The target is ribonuclease VapC from an Actinomycetes bacterium (the sequence may be one domain of it).

Target sequence: MADGSLYCDASALVKLVREERETAALLVELERWPTQVTSVVGEVEVRRVAERAGVAERAGMVLAELSLIELDDAIRRLAGRVGSRVLRSLDAIHLASAVSLRDDLGAFCCYDRRLIADAEAAGLTVLSPGLH

Starting binder, an 80-residue minibinder: MPMSLREFLRKLRRLIEEGRVEEVKELVEEYFRRVKERGEMNPFMIDFLYRIILAFAEEEEDEEIREVLLRLAEEIRRSA

Predicted structure:
């Protein structure tokens, strides 16, 4: 069992509602961690993807297994300045939410190349199970 | 009350970590059998279960457990 929380951004959450090549490896990785977390914006993102894919019930099942981080003032302010100048706003919220966990953060689970680079630059341990 | 995928994965991880090789084999065989009984053994489900077992095997350093997992994965793949 790994220590701390596994933060999952939208790119990871999508693989839990829509089966993709990496889904099996991601599911195995999730069970290594005592806690899985994402942002409340990640909830919105996964619900919209699941709705478009006709699997809205799967989003609810996935989200029931996660702790959701609210967008408090500190996270909103950090999201406004974190990462590279080209980082998209939702990705900045994910990065800021993960950074806000401080010592409770074990790893950042993400498959988006640009966000991976920003997370690594911020000093986070990044995981992308099943990505070659 | 069939075991969910999440319950299966949690129990499988626990048995592997505890080195309970025969129980790993029994759990995987039982889960696979129940999926078949529910009529859910299509090519997608076979490939998905195969990939899950391979993912556990790839991470496993204990050769006995790794070998059992690889054998189980092959049995799942052949069931098509």
């Amino acid at each position: 069992m790994a220590d701390g929380s596994l933060y999952c951004d939208a790119s990871a959450l999508v693989k839990l509602v829509r089966e993709e090549r990496e889904t099996a490896a991601l599911l195995v990785e999730l069970e290594r961690w005592p806690t899985q977390v994402t942002s409340v914006v990640g909830e919105v993102e996964v619900r919209r993807v699941a709705e478009r894919a006709g699997v809205a019930e799967r989003a609810g099942m996935v989200l029931a297994e996660l702790s959701l981080i609210e967008l408090d003032d500190a996270i909103r302010r950090l999201a406004g300045r974190v990462g590279s100048r080209v980082l998209r706003s939702l990705d900045a919220i994910h990065l800021a939410s993960a950074v806000s966990l401080r010592d409770d953060l074990g790893a950042f689970c993400c498959y988006d190349r640009r966000l991976i680079a920003d997370a690594e630059a911020a000093g986070l341990t990044v995981l992308s199970p099943g990505l070659h | 009350m069939p075991m969910s995928l999440r319950e299966f994965l949690r129990k499988l991880r626990r048995l592997i970590e505890e080195g309970r090789v025969e129980e790993v084999k029994e759990l995987v065989e039982e889960y696979f059998r129940r999926v078949k009984e529910r009529g859910e053994m299509n090519p997608f489900m076979i490939d998905f279960l195969y990939r899950i077992i391979l993912a556990f095997a790839e991470e496993e350093e204990d050769e006995e457990i790794r070998e059992v997992l690889l054998r189980l994965a092959e049995e799942i793949r052949r069931s098509a």

All structures and binding effects here are predicted by computation, not measured in a laboratory.

Does F48Y+I52M favour or disfavour binding to the target?

Result: It is predicted to disfavour binding. In the binder's third helix, Phe48 gains a hydroxyl and branched Ile52 becomes flexible methionine. Neither this mutant nor the starting design settles reliably on the target, so contacts cannot explain the drop. The starting design remains the baseline.

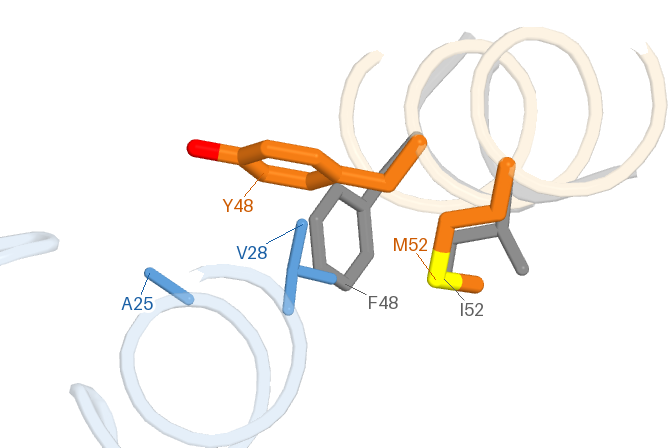
F48Y+I52M near target Ala25 and Val28, with the old binder laid onto the new pose; in the close-ups, old side chains are gray, new ones orange and target residues blue. Throughout, dashed lines are the polar contacts of just the one model drawn; the text goes by what most predictions agree on, which may be fewer bonds.

Is the binder improved by R6E+F44K+A55L?

Result: It appears not; predicted binding worsens. The edits reverse a charge in the binder's first helix and, in its third, replace a ring with lysine and enlarge an alanine. Placement stays uncertain, so no one edit can be blamed.

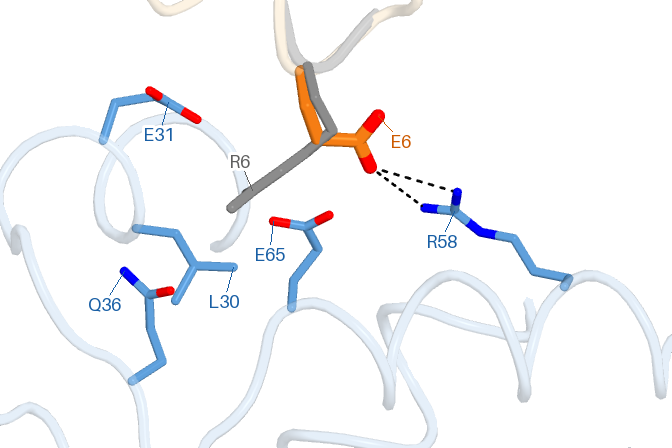
R6E with target Leu30, Glu31, Gln36, Arg58 and Glu65.

Consider F44Y+F56Y. Is it worth making?

Result: Probably not; binding is predicted to fall. Two phenylalanines in the binder's third helix keep their rings and gain polar hydroxyls. The mutant has no dependable binding position from which to read a cause, and the baseline stands.

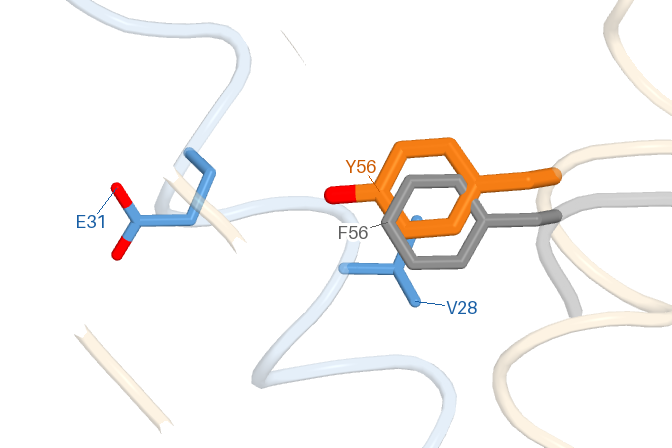
F56Y with target Val28 and Glu31.

Could you say whether R6N+R10K is a favourable change for binding?

Result: No, it is predicted to be unfavourable. The binder's first helix gives up two arginines, losing the positive charge at position 6 and keeping it at 10. With the complex still ill-defined, the loss cannot be traced to a contact.

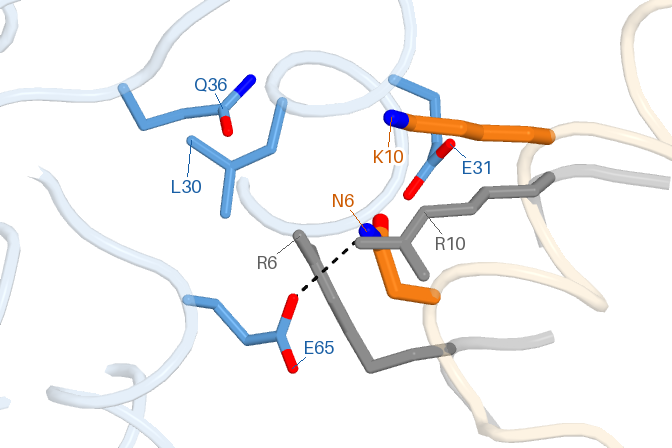
R6N+R10K with target Leu30, Glu31, Gln36 and Glu65.

Does M3P favour or disfavour binding?

Result: The prediction is that it disfavours binding. Proline stiffens the backbone in the loop before the binder's first helix. No trustworthy pose emerges to show why this hurts, and the edit is dropped.

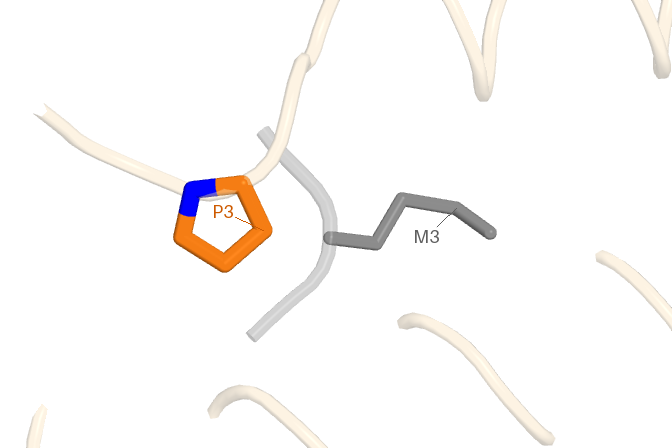
M3P, with no target residue close enough to be drawn.

Is the binder improved by R6K+L9Y+R51W?

Result: It appears not; modelled binding worsens. The binder keeps a positive charge at position 6 and gains large rings at 9, in its first helix, and 51, in its third. Where it sits remains unclear, and so does the reason for the decline.

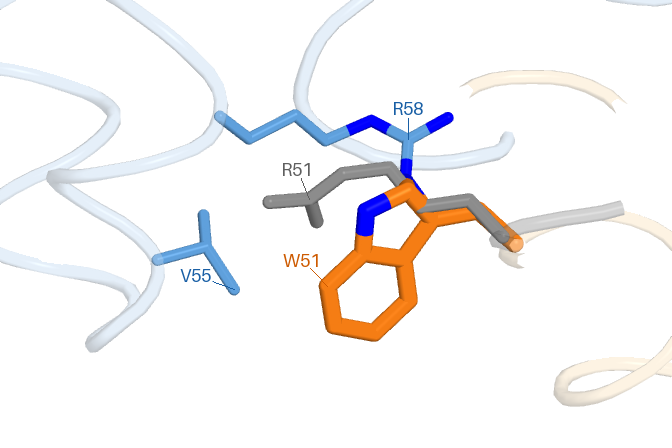
R51W near target Val55 and Arg58, with the old binder laid onto the new pose.

What about R10Q+F48M: is it worth making?

Result: Probably not; binding is expected to fall. The binder loses a positive charge from its first helix and trades a ring in its third for a flexible hydrophobic chain. There is again no reliable interface to interpret.

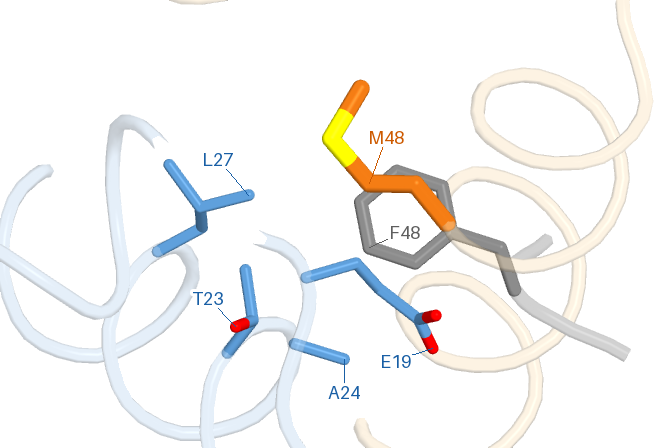
F48M with target Glu19, Thr23, Ala24 and Leu27.

Would L5R+R6H+F44M be a favourable change for binding?

Result: No, the prediction is unfavourable. Arginine replaces a leucine in the binder's first helix, neighbouring Arg6 becomes mostly neutral histidine, and Phe44 in the third helix loses its ring. The pose is too uncertain to explain the result, and the starting design is still the baseline.

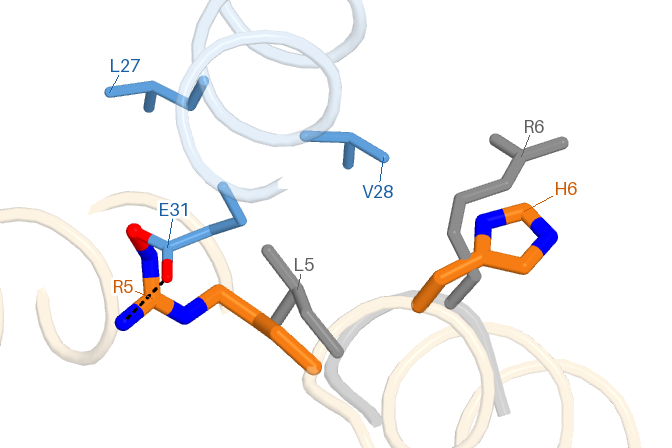
L5R+R6H near target Leu27, Val28 and Glu31, with the old binder laid onto the new pose.

Does F48L+E59Q favour or disfavour binding?

Result: It is predicted to favour binding, and the binder now takes up a well-defined position. Both edits lie in its third helix. Leu48 packs against target Glu19 and Ala24, while Gln59 grazes target Val28.

Leucine may fit this spot better than the original ring or the tyrosine and methionine tried earlier, though those came with other edits. Removing the negative charge at 59 may also help near target Glu31. The two effects cannot be separated, and both edits enter the new baseline.

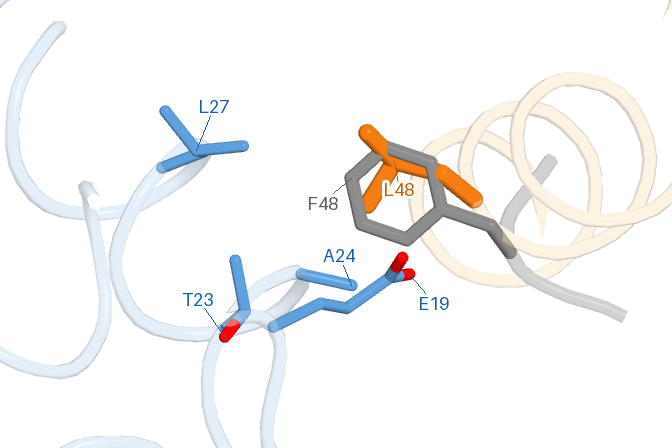
F48L with target Glu19, Thr23, Ala24 and Leu27.

Is the binder improved by R6H+R13W+F56R?

Result: It appears not; predicted binding worsens sharply. In the baseline, binder Arg6 forms a salt bridge with target Glu31, hydrogen-bonds to Gln36 and lies against Leu30 and Glu65. Binder Arg13 rests on target Arg32 despite their like charges, and binder Phe56 covers target Val28.

The mutant loses its defined pose. Histidine lacks arginine's reach and dependable charge, tryptophan is bulky, and arginine is a poor partner for a valine. Any of these could contribute, and none is kept.

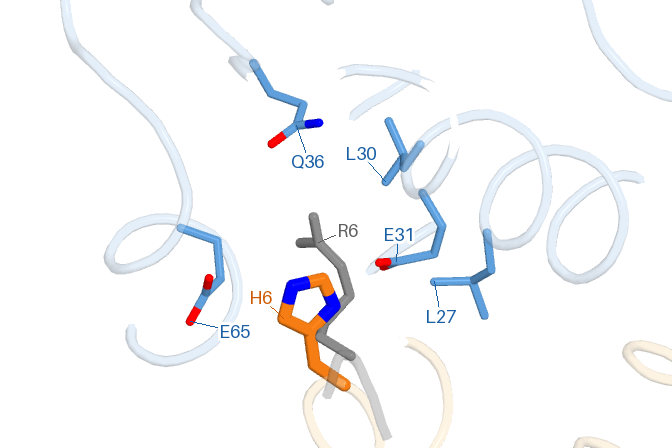
R6H with target Leu27, Leu30, Glu31, Gln36 and Glu65.

Consider L9M. Is it worth making?

Result: Probably not; binding is predicted to fall. Leu9, in the binder's first helix, packs against target Leu27 and Glu31, whereas with methionine the binder's placement becomes unreliable. Both side chains are hydrophobic, so shape probably matters here, with a compact, branched group fitting better than a long, flexible one.

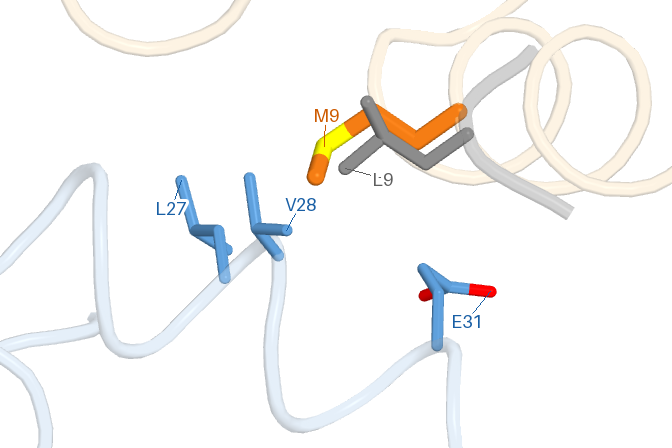
L9M with target Leu27, Val28 and Glu31.

Could you say whether D47E+I52M+F56Y is favourable for binding?

Result: No, it is predicted to be strongly unfavourable. All three sites are in the binder's third helix. Asp47 has no consistent contact with the target, but Ile52 sits on target Ala24 and Phe56 on target Val28. The mutant has no settled pose. Disturbing these hydrophobic contacts is a plausible cause, though no edit is isolated. The baseline stands.

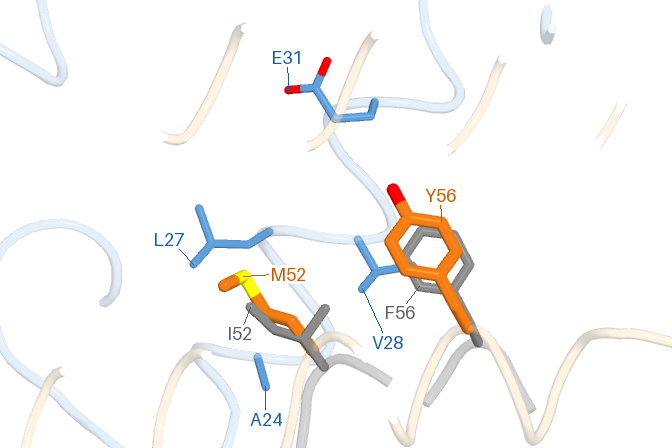
I52M+F56Y with target Ala24, Leu27, Val28 and Glu31.

Does F44P+A55V+E58D favour or disfavour binding?

Result: It favours binding by a large predicted margin. In the binder's third helix, Ala55 only brushes target Val28, but Val55 packs against Ala24, Ala25 and Val28. Binder Pro44 skims target Glu19 just as the phenylalanine did, and position 58 makes no lasting contact as either acid. Elsewhere, binder Arg6 stops packing against target Leu30.

Valine's extra methyl groups plausibly fill space above the two small alanines. That is the most visible explanation, but the other edits may contribute. All three are carried into the new baseline.

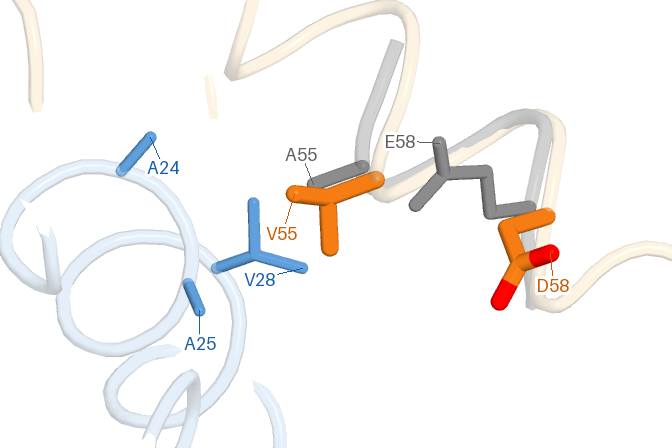
A55V+E58D with target Ala24, Ala25 and Val28.

Is the binder improved by L9Y+F56M+Q59H?

Result: It appears not; modelled binding is much worse. Binder Tyr9 reaches target Val28 and Glu31 as well as Leu27, which the leucine already touches. However, binder Met56 loses phenylalanine's contact with target Val28, and His59 loses glutamine's hydrogen bond to target Arg32.

Other contacts shift too. Binder Ser4 meets target Met61, binder Arg6 regains target Leu30, and binder Glu40 forms a salt bridge with target Arg58. Meanwhile, binder Arg13 loses its hydrogen bond to the target's Val28 backbone and its packing on Arg32, and binder Leu48 leaves target Leu27. The new contacts apparently cannot make up for a loosened hold on the central helix of the site. The mutant is set aside.

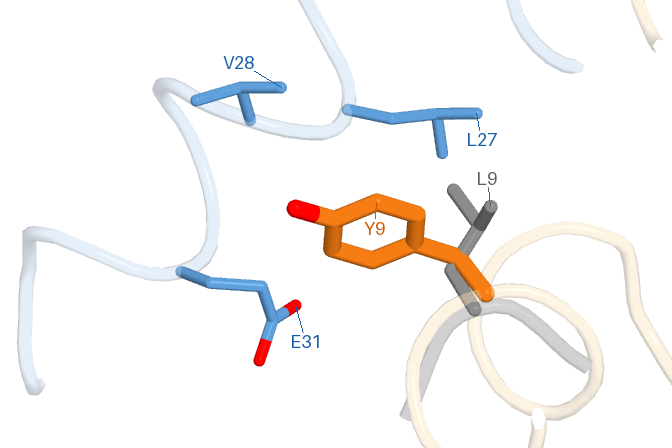
L9Y near target Leu27, Val28 and Glu31, with the old binder laid onto the new pose.

What about I52F: is it worth making?

Result: Probably not; a steep fall in binding is predicted. Binder Ile52 packs against target Ala24, and this one edit leaves the complex without a reliable arrangement. An alanine lets a partner helix come close, so there may be no room for a ring. The earlier mutants carrying methionine here also fared worse, which is consistent with a need for isoleucine's shape.

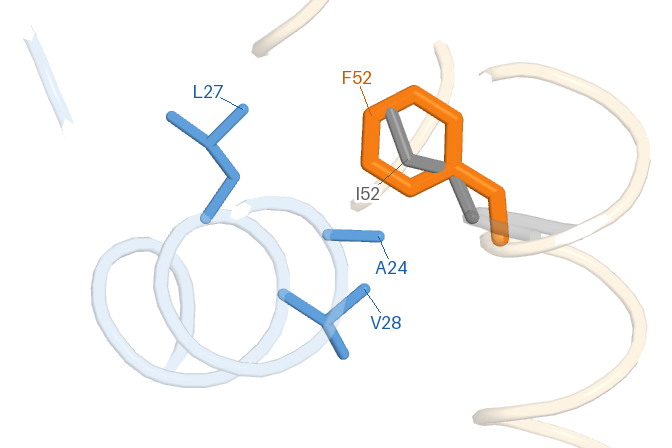
I52F with target Ala24, Leu27 and Val28.

Would E17A be a favourable change for binding?

Result: It is predicted to be about neutral. Glu17, in the binder's first helix, only grazes target Met1, and alanine makes no regular contact. So marginal a touch probably contributes little. The baseline keeps its glutamate.

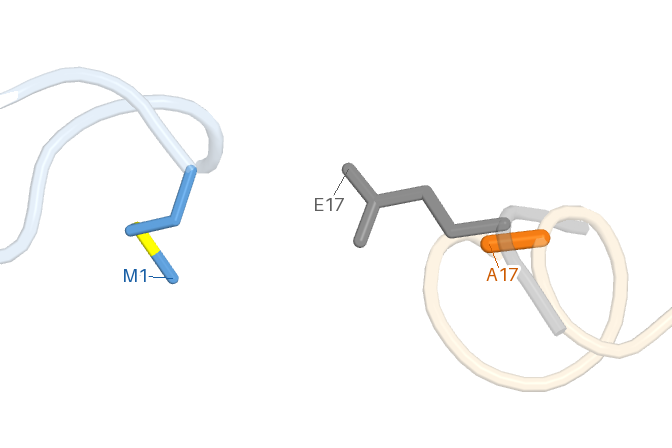
E17A with target Met1.

Does R51M+Q59L favour or disfavour binding?

Result: It is predicted to disfavour binding strongly. In the binder's third helix, position 51 just brushes target Ala24 as either arginine or methionine. Leu59 cannot make glutamine's hydrogen bond to target Arg32 and only skims Val28, while binder Arg13 gains packing against target Glu31.

Two polar side chains thus become hydrophobic with little burial against the target in return. The lost hydrogen bond may matter, as may the lost charge at 51. Neither edit is kept.

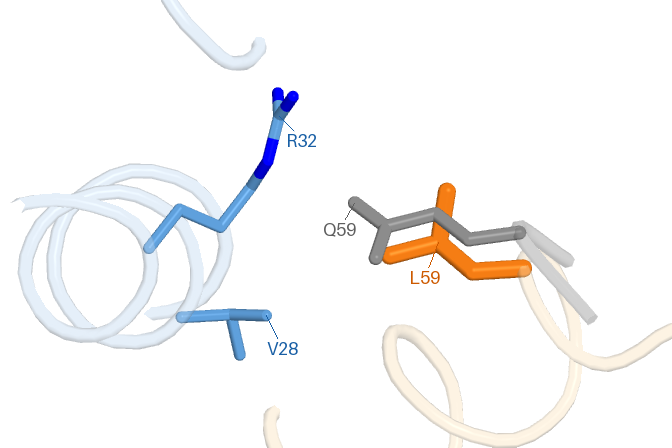
Q59L with target Val28 and Arg32.

Is the binder improved by L9I?

Result: It appears so; predicted binding improves. In this baseline, binder Leu9 packs against target Leu27, and Ile9 keeps that contact while adding Glu31. Isoleucine is the same size but branches nearer the backbone, which probably gives a closer fit. A preference for compact, branched shapes also agrees with the poorer showing of methionine and of the mutants carrying tyrosine here. The edit is kept.

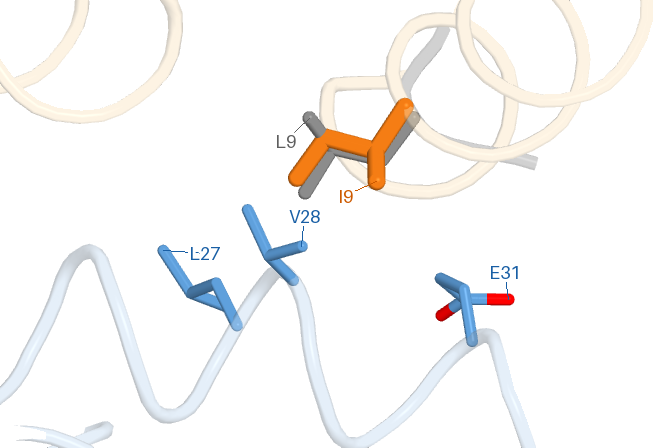
L9I with target Leu27, Val28 and Glu31.

The best design overall is therefore L9I+F44P+F48L+A55V+E58D+E59Q. It has a confidently modelled interface and is predicted to bind far better than the starting design.

Final sequence: MPMSLREFIRKLRRLIEEGRVEEVKELVEEYFRRVKERGEMNPPMIDLLYRIILVFADQEEDEEIREVLLRLAEEIRRSA

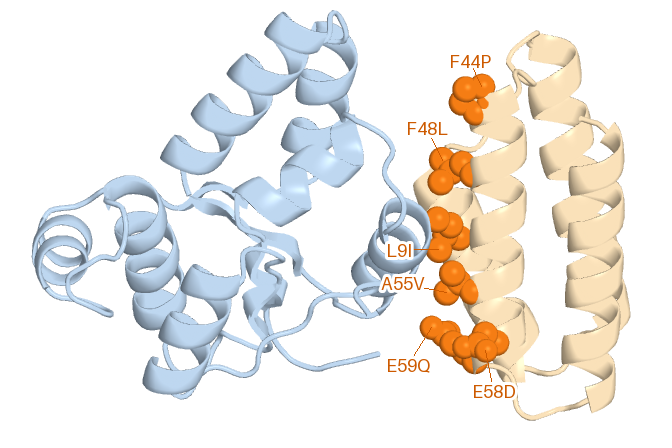
The whole final complex, with the target pale blue, the binder pale orange and side chains that differ from the start as orange spheres.

The predictions favour a binder that covers the target's hydrophobic helical patch of Ala24, Ala25, Leu27 and Val28 with closely fitted side chains. From the binder's third helix, Leu48 meets Ala24 and Leu27, Ile52 meets Ala24, Val55 spans Ala24, Ala25 and Val28, and Phe56 covers Val28. From its first helix, Ile9 lies against Leu27 and Glu31. Branched aliphatic residues suit positions 9, 48, 52 and 55, with a plain aromatic ring at 56. Single edits support this directly only at 9 and 52.

Beside that patch, the predictions favour long, positively charged side chains on the binder's first helix. Arg6 forms salt bridges with target Glu31 and Glu65 and hydrogen-bonds to Gln36. Arg10 also pairs with target Glu31, and Arg13 hydrogen-bonds to the target's Val28 backbone while resting against Arg32. Glutamine is the best-supported choice at binder position 59, although its hydrogen bond to target Arg32 is not among the final design's contacts.

The edits to avoid on these predictions are methionine at binder position 9 and phenylalanine at 52. With less certainty, since they come only in combinations, the same goes for tyrosine at 9, methionine at 52, replacements for the first helix's interface arginines or for Phe56, and hydrophobic residues at both 51 and 59.